# Mutating a nanobody against an OmpA-like domain

Our target was an OmpA-like domain-containing protein from Bacteroidota.

Target sequence: MKKIFLFSVSAAVLFFAACKQQQIVVNPGAVVSKDGTDDGLKNVKSEFEDASRTDEGIKFTLSSDVLFPTNSSYLTDKAKVELTKLAKLMKDDKSKKIRVDGHTDATGEEGYNVWLSDKRAASVKKYLEEAGVSGGRISTKGFGPSKPVADNKTADGRQKNRRVEVTILK

Starting nanobody, numbered sequentially rather than by an antibody scheme: QVQLQESGGGLVQPGGSLRLSCAASGSISSDYAMGWYRQVPGKERELVATIEDDGDTDFADSARGRFTISRGNAKNTVYLQMNNLKPEDTAVYYCWSFNIKNRSYSTWGQGTQVTVSS

The structures were modelled, so every effect on binding here is a prediction, not a measurement.

## Mutant 1: p.Ser106Leu

We began in the nanobody's CDR3, where p.Ser106Leu replaced a serine that touched and hydrogen-bonded to target Glu109. The mutant ranked worse than the starting design, which remained our baseline. It could not be placed confidently on the target, but losing the small hydroxyl beside a carboxylate may have mattered in this background.

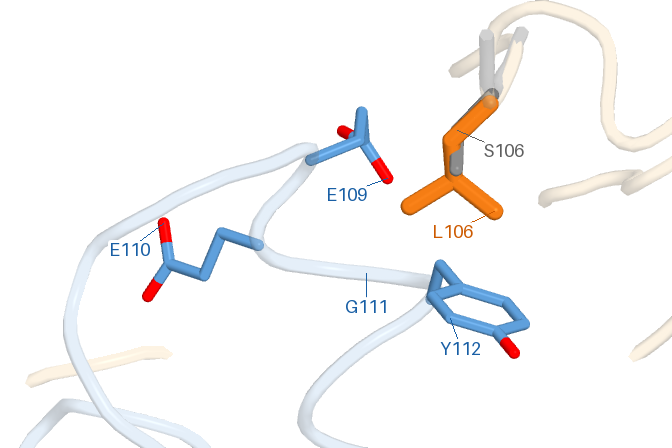
Here p.Ser106Leu is overlaid on the baseline pose, with the old side chain gray, the new one orange, and target Glu109, Glu110, Gly111 and Tyr112 blue. The close-ups each come from a single predicted structure, whose polar contacts are dashed; the description keeps to bonds found in a majority of the models.

## Mutant 2: p.Asp56Trp

In CDR2, p.Asp56Trp replaced an aspartate that formed a salt bridge with target Lys119. Predicted affinity decreased. No reliable pose emerged, though a bulky, neutral indole presumably could not stand in for the negative charge.

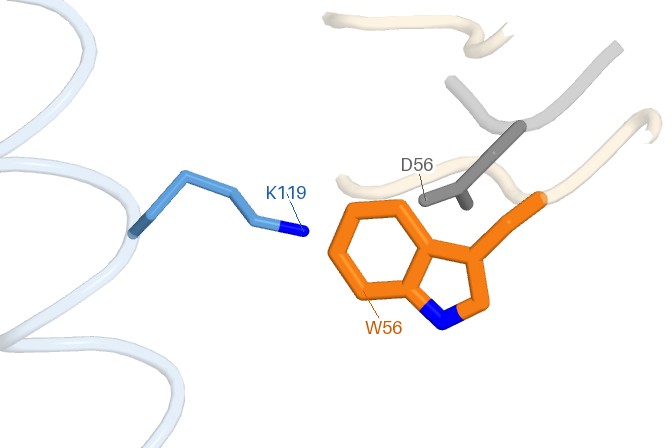
The p.Asp56Trp mutation is shown with target Lys119.

## Mutant 3: p.Asp56Tyr, p.Arg103Lys, p.Ser106Arg

These mutations changed Asp56 and Ser106, the partners of target Lys119 and Glu109, along with CDR3's Arg103, which lay against target Asn71 and Tyr112. The combination was predicted to be deleterious. Its binding geometry was uncertain; losing the acid at 56 was again a suspect, but the effects could not be separated.

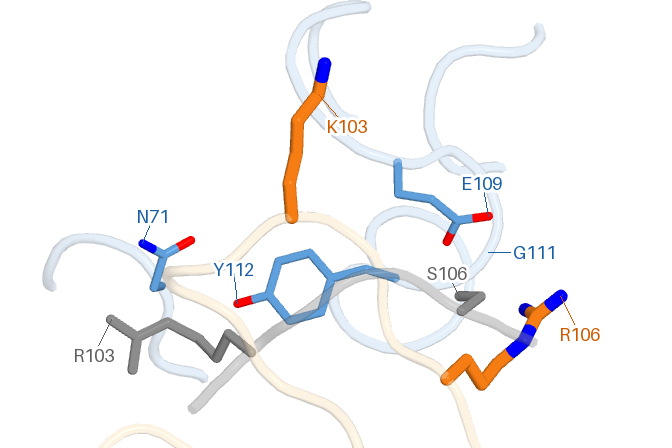
Target Asn71, Glu109, Gly111 and Tyr112 appear with p.Ser106Arg and p.Arg103Lys.

## Mutant 4: p.Ser106His

With p.Ser106His, the serine bonded to target Glu109 became a polar ring. By the model, this mutant was less likely to bind. Histidine can donate a hydrogen bond too, but polarity alone apparently did not suffice here, and there was no dependable pose to tell us why.

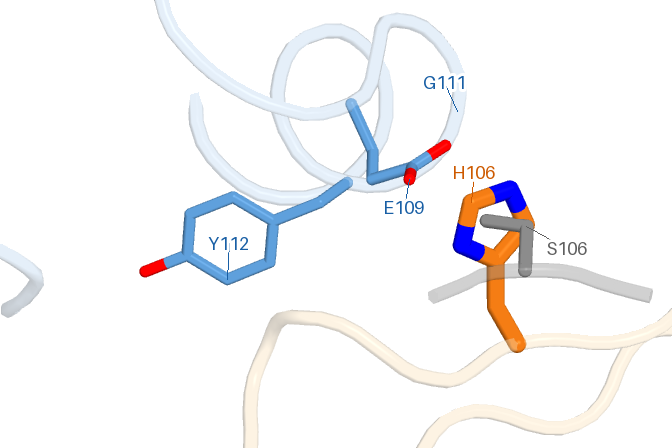
The p.Ser106His mutation is drawn with target Glu109, Gly111 and Tyr112.

## Mutant 5: p.Asp58Glu, p.Phe98Val, p.Ser106Tyr

Before these mutations, CDR2's Asp58 grazed target Asp118 and Lys119, CDR3's Phe98 rested on target Tyr112, and Ser106 bonded to target Glu109. The mutant ranked worse, leaving the baseline unchanged. Its contacts could not be established. One possible cost was trading an aromatic ring for a short valine beside the target's tyrosine.

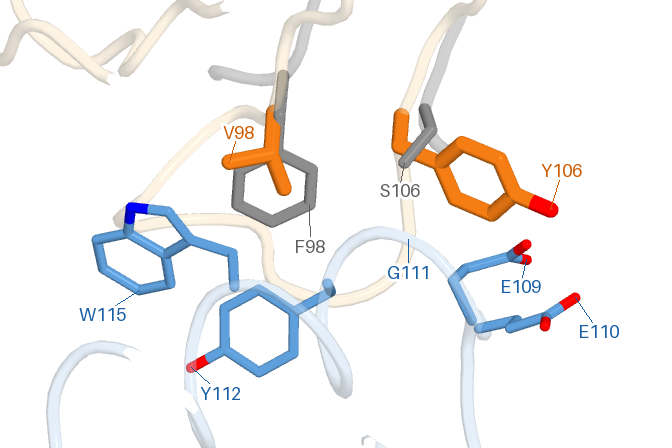
This view shows p.Ser106Tyr and p.Phe98Val with target residues including Glu109, Tyr112 and Trp115.

## Mutant 6: p.Asp58Asn, p.Ile100Val, p.Tyr105Gln

Here Asp58, at the edge of target Asp118 and Lys119, lost its charge. In CDR3, valine replaced Ile100, which brushed target Trp115, and glutamine replaced Tyr105, which had no lasting contact. Predicted affinity increased, and this became the baseline.

Asn58 hydrogen-bonded to target Asp118 and leaned on Lys119, Val100 settled against target Trp115, and Gln105 just reached target Glu109. The nanobody's Leu47 also met Trp115, its Thr50 hydrogen-bonded to that tryptophan, and its Asp61 touched target Ser139. Removing an acid beside Asp118 plausibly eased repulsion, although no mutation was isolated.

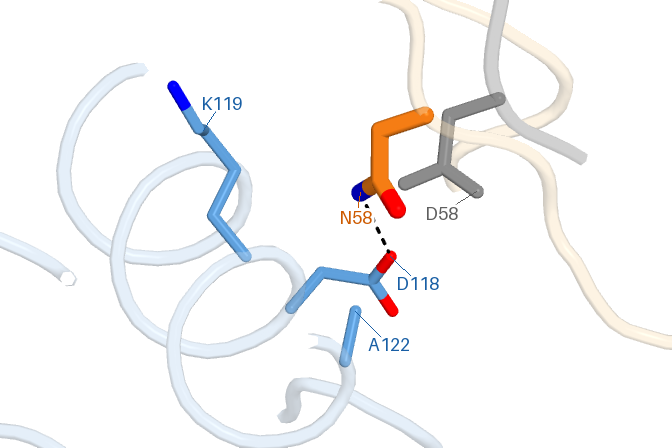
The p.Asp58Asn mutation appears with target Asp118, Lys119 and Ala122.

## Mutant 7: p.Asn58Leu

Then p.Asn58Leu put a hydrocarbon in place of the amide that bonded to target Asp118 and touched Lys119. The change was predicted to be beneficial and was carried forward.

Leu58 packed against both of these helix residues, suggesting that a neutral, well-fitting side chain mattered more than the hydrogen bond. Elsewhere in the nanobody, Ser106 gained a backbone hydrogen bond to target Glu109, while Tyr37 lost its bond to the target's Gly111 backbone, and the recent Leu47 and Asp61 contacts disappeared.

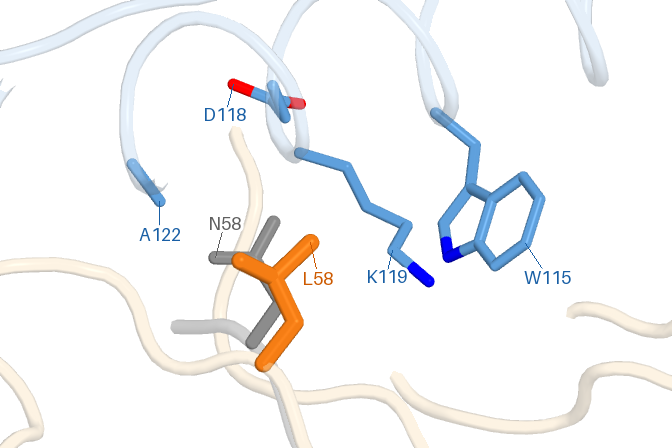
Target Trp115, Asp118, Lys119 and Ala122 are shown with p.Asn58Leu.

## Mutant 8: p.Trp96Asn, p.Gln105Arg, p.Ser106Lys

These mutations all fell in CDR3. Trp96 had covered target Gly111 and Trp115, while Gln105 skimmed target Glu109 and Ser106 hydrogen-bonded to it. The mutant ranked far worse.

Asn96 now bonded to Glu109, but Lys106 hardly reached it and Arg105 found no steady partner. Framework Tyr37 and Glu44 gained contacts with target Gly111 and Phe143, whereas the nanobody's Ala33 and Phe98 lost theirs with target Trp115 and Glu109. Removing the broad indole at 96 may have contributed, and the added positive charges brought no compensating salt bridge.

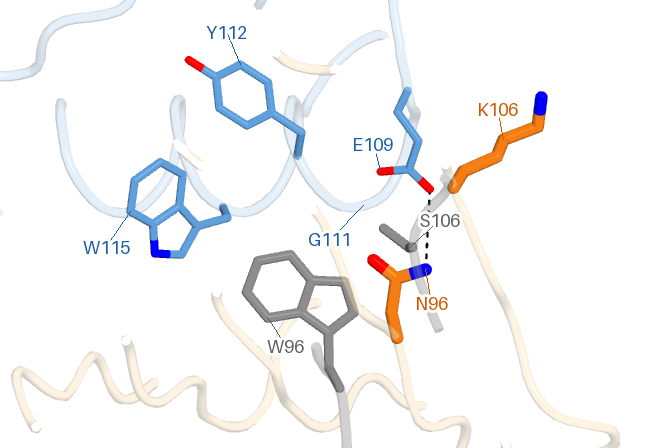
Here p.Trp96Asn and p.Ser106Lys appear with target Glu109, Gly111, Tyr112 and Trp115.

## Mutant 9: p.Ala33Ile

In CDR1, p.Ala33Ile enlarged an alanine that sat against target Trp115. It was predicted to be roughly neutral and was not kept.

Ile33 reached both target Tyr112 and Trp115. The nanobody's Tyr37 bond and Leu47 contact returned, and its Trp96 met Tyr112, but its Val100 left Trp115. Gains and losses may have balanced.

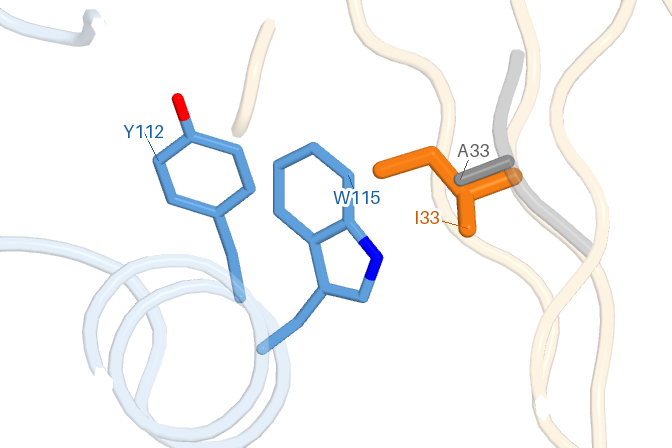
The p.Ala33Ile mutation is shown with target Tyr112 and Trp115.

## Mutant 10: p.Glu52Arg, p.Arg103Asn, p.Gln105Gly

This set changed CDR2's Glu52, which lay on target Trp115 and formed a salt bridge with Lys119, together with Arg103, against target Asn71, and Gln105, just within reach of target Glu109. Predicted affinity decreased sharply. The model found no trustworthy pose, but reversing the charge beside Lys119 was a likely contributor.

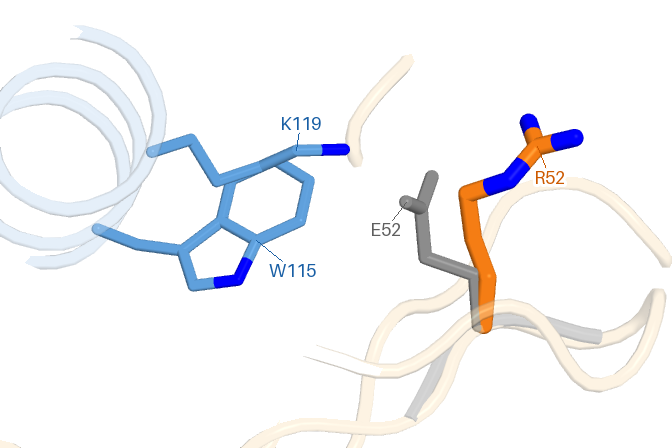
Overlaid on the baseline pose, p.Glu52Arg appears with target Trp115 and Lys119.

## Mutant 11: p.Ala33Ile, p.Thr50Ser, p.Ser106His

Before these mutations, Ala33 and CDR2's Thr50 both touched target Trp115, with Thr50 also hydrogen-bonding to it. Ser106 held target Glu109 through backbone and side chain. The mutant ranked better and became the baseline.

Ile33 spanned target Tyr112 and Trp115, Ser50 kept the hydrogen bond without the packing, and His106 simply rested against Glu109. Framework Tyr37 and Leu47 re-engaged target Gly111 and Trp115, while CDR3's Val100 and Arg103 released target Trp115 and Asn71.

Alone, p.Ala33Ile had been neutral, and p.Ser106His had been deleterious in the starting design. Their effects may have depended on their neighbours, but p.Thr50Ser was never tried alone, so we could credit only the combination.

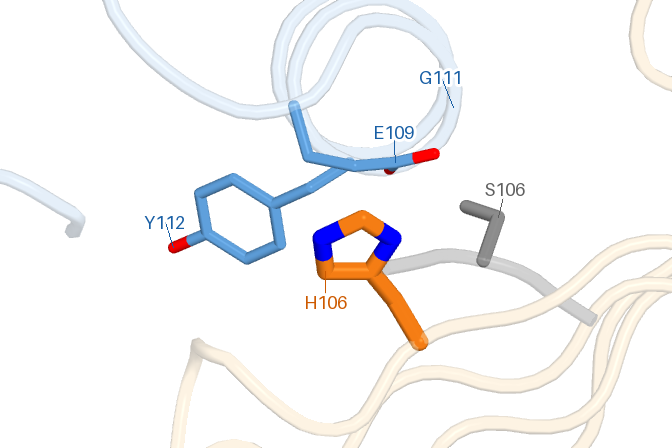
This mutant's p.Ser106His is drawn with target Glu109, Gly111 and Tyr112.

## Mutant 12: p.Ser50Trp, p.Arg103Ala, p.His106Tyr

These mutations replaced Ser50, hydrogen-bonded to target Trp115, Arg103, lying on target Tyr112, and His106, against target Glu109. The model judged the mutant far less likely to bind. With its placement uncertain, we could only suspect that tryptophan crowded a site suited to a small hydroxyl, while alanine gave up the contact with Tyr112.

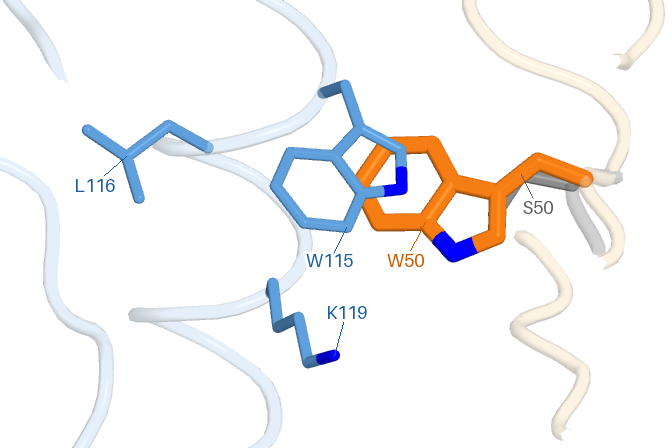
The baseline pose is overlaid with p.Ser50Trp, showing target Trp115, Leu116 and Lys119.

## Mutant 13: p.Ile33Leu, p.Ser50Gly, p.Phe98Trp

Here Ile33, against target Tyr112 and Trp115, changed its branching; Ser50, bonded to Trp115, became glycine; and Phe98, against target Glu109 and Tyr112, grew larger. Together they were predicted to be strongly deleterious. No convincing pose was available, but altered shape near the target's aromatic rings, or the missing hydroxyl, could have been responsible.

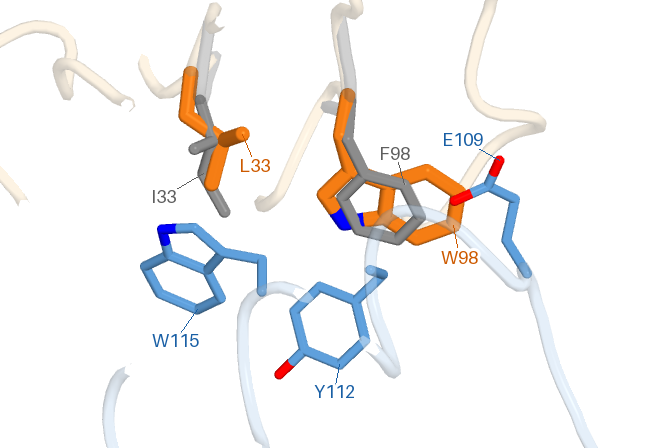
Here p.Phe98Trp and p.Ile33Leu are superimposed on the baseline pose with target Glu109, Tyr112 and Trp115.

## Mutant 14: p.Ser50Thr, p.Arg103Pro, p.His106Ser

Ser50, bonded to target Trp115, and His106, against target Glu109, reverted to their starting residues, while proline replaced Arg103 beside target Tyr112. Predicted affinity decreased.

Thr50 both bonded to and touched Trp115, and Ser106 touched Glu109 without recovering its hydrogen bonds. Pro103 made no lasting contact, and framework Glu44 lost its salt bridge to target Lys147. This sequence differed from mutant 9 only by the proline, which may have cost packing or constrained the loop, but against the baseline the reversions could also have mattered.

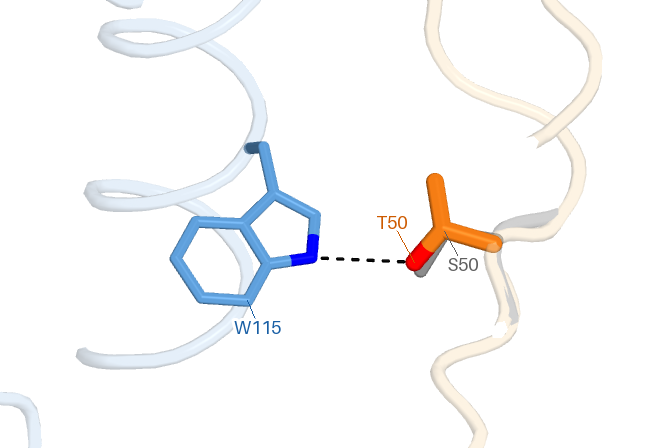
The p.Ser50Thr mutation appears with target Trp115.

## Mutant 15: p.Asp31Gly

In CDR1, p.Asp31Gly removed a side chain with no steady target contact. The mutant ranked about the same, so the baseline stayed. Gly31 found no partner either, suggesting that this position lay outside the interface.

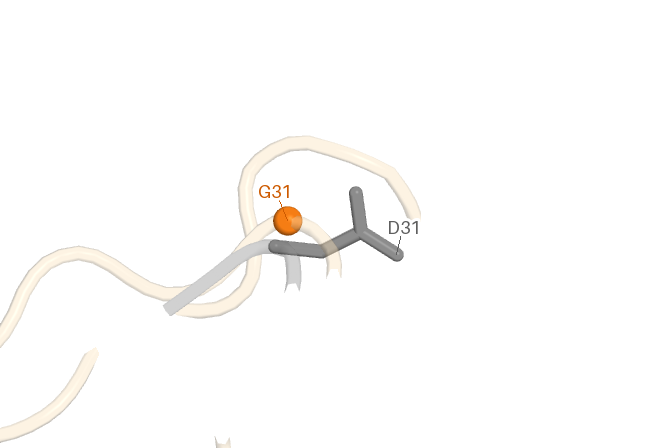
The p.Asp31Gly mutation is shown with no target residue near enough to draw.

## Mutant 16: p.Asp56Lys, p.Trp96Ile, p.Phe98His

This set reversed the charge of Asp56, partner of target Lys119. It also replaced Trp96, which bonded to target Glu109 and covered Gly111, Tyr112 and Trp115, and Phe98, which touched target Glu109 and Tyr112. The mutant ranked far worse. Its pose was unreliable, but repulsion between lysines and reduced aromatic packing were both plausible causes.

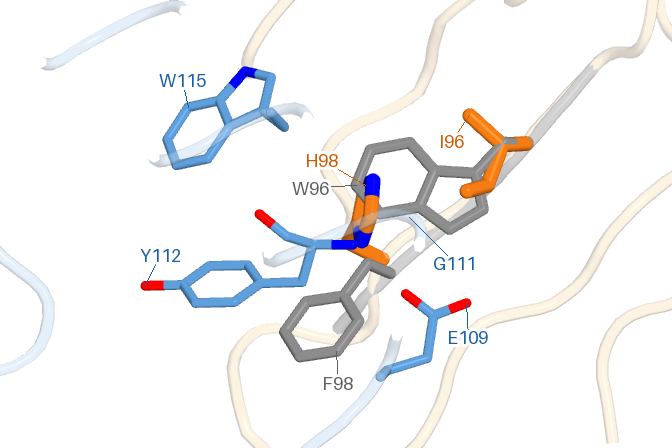
Overlaid on the baseline pose, p.Trp96Ile and p.Phe98His appear with target Glu109, Gly111, Tyr112 and Trp115.

## The final design and what the predictions favored

The best design overall was mutant 11: QVQLQESGGGLVQPGGSLRLSCAASGSISSDYIMGWYRQVPGKERELVASIEDDGDTLFADSARGRFTISRGNAKNTVYLQMNNLKPEDTAVYYCWSFNVKNRSQHTWGQGTQVTVSS

It carried p.Ala33Ile, p.Thr50Ser, p.Asp58Leu, p.Ile100Val, p.Tyr105Gln and p.Ser106His, ranked far better than the start, and had a confidently predicted interface.

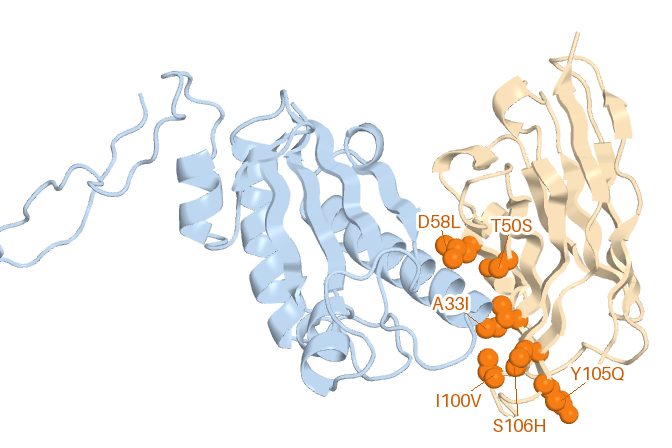
The final complex shows the target in pale blue and the nanobody in pale orange, with changed side chains as orange spheres.

The predictions favored a binder that covered the target helix around Gly111, Tyr112 and Trp115, using aromatic Trp96 and Phe98 supported by Ile33, Tyr37, Leu47 and the long side chain of Arg103. They favored a small hydroxyl at binder position 50 and a neutral residue, preferably leucine among those tried, at 58.

Around that core, they favored binder acids facing target lysines: Glu52 and Asp56 with Lys119, Glu46 with Lys141, and Glu44 with Lys147. Target Glu109 took hydrogen bonds from the binder's Trp96 and Trp108, with serine or histidine alongside at 106, depending on context. The framework positions were never mutated, so their roles rested on modelled contacts alone.

The changes to avoid, judged mostly from combined mutations, were removing or reversing the acids beside target Lys119, replacing the binder's aromatics at 96 and 98, and putting a bulky side chain at its position 50.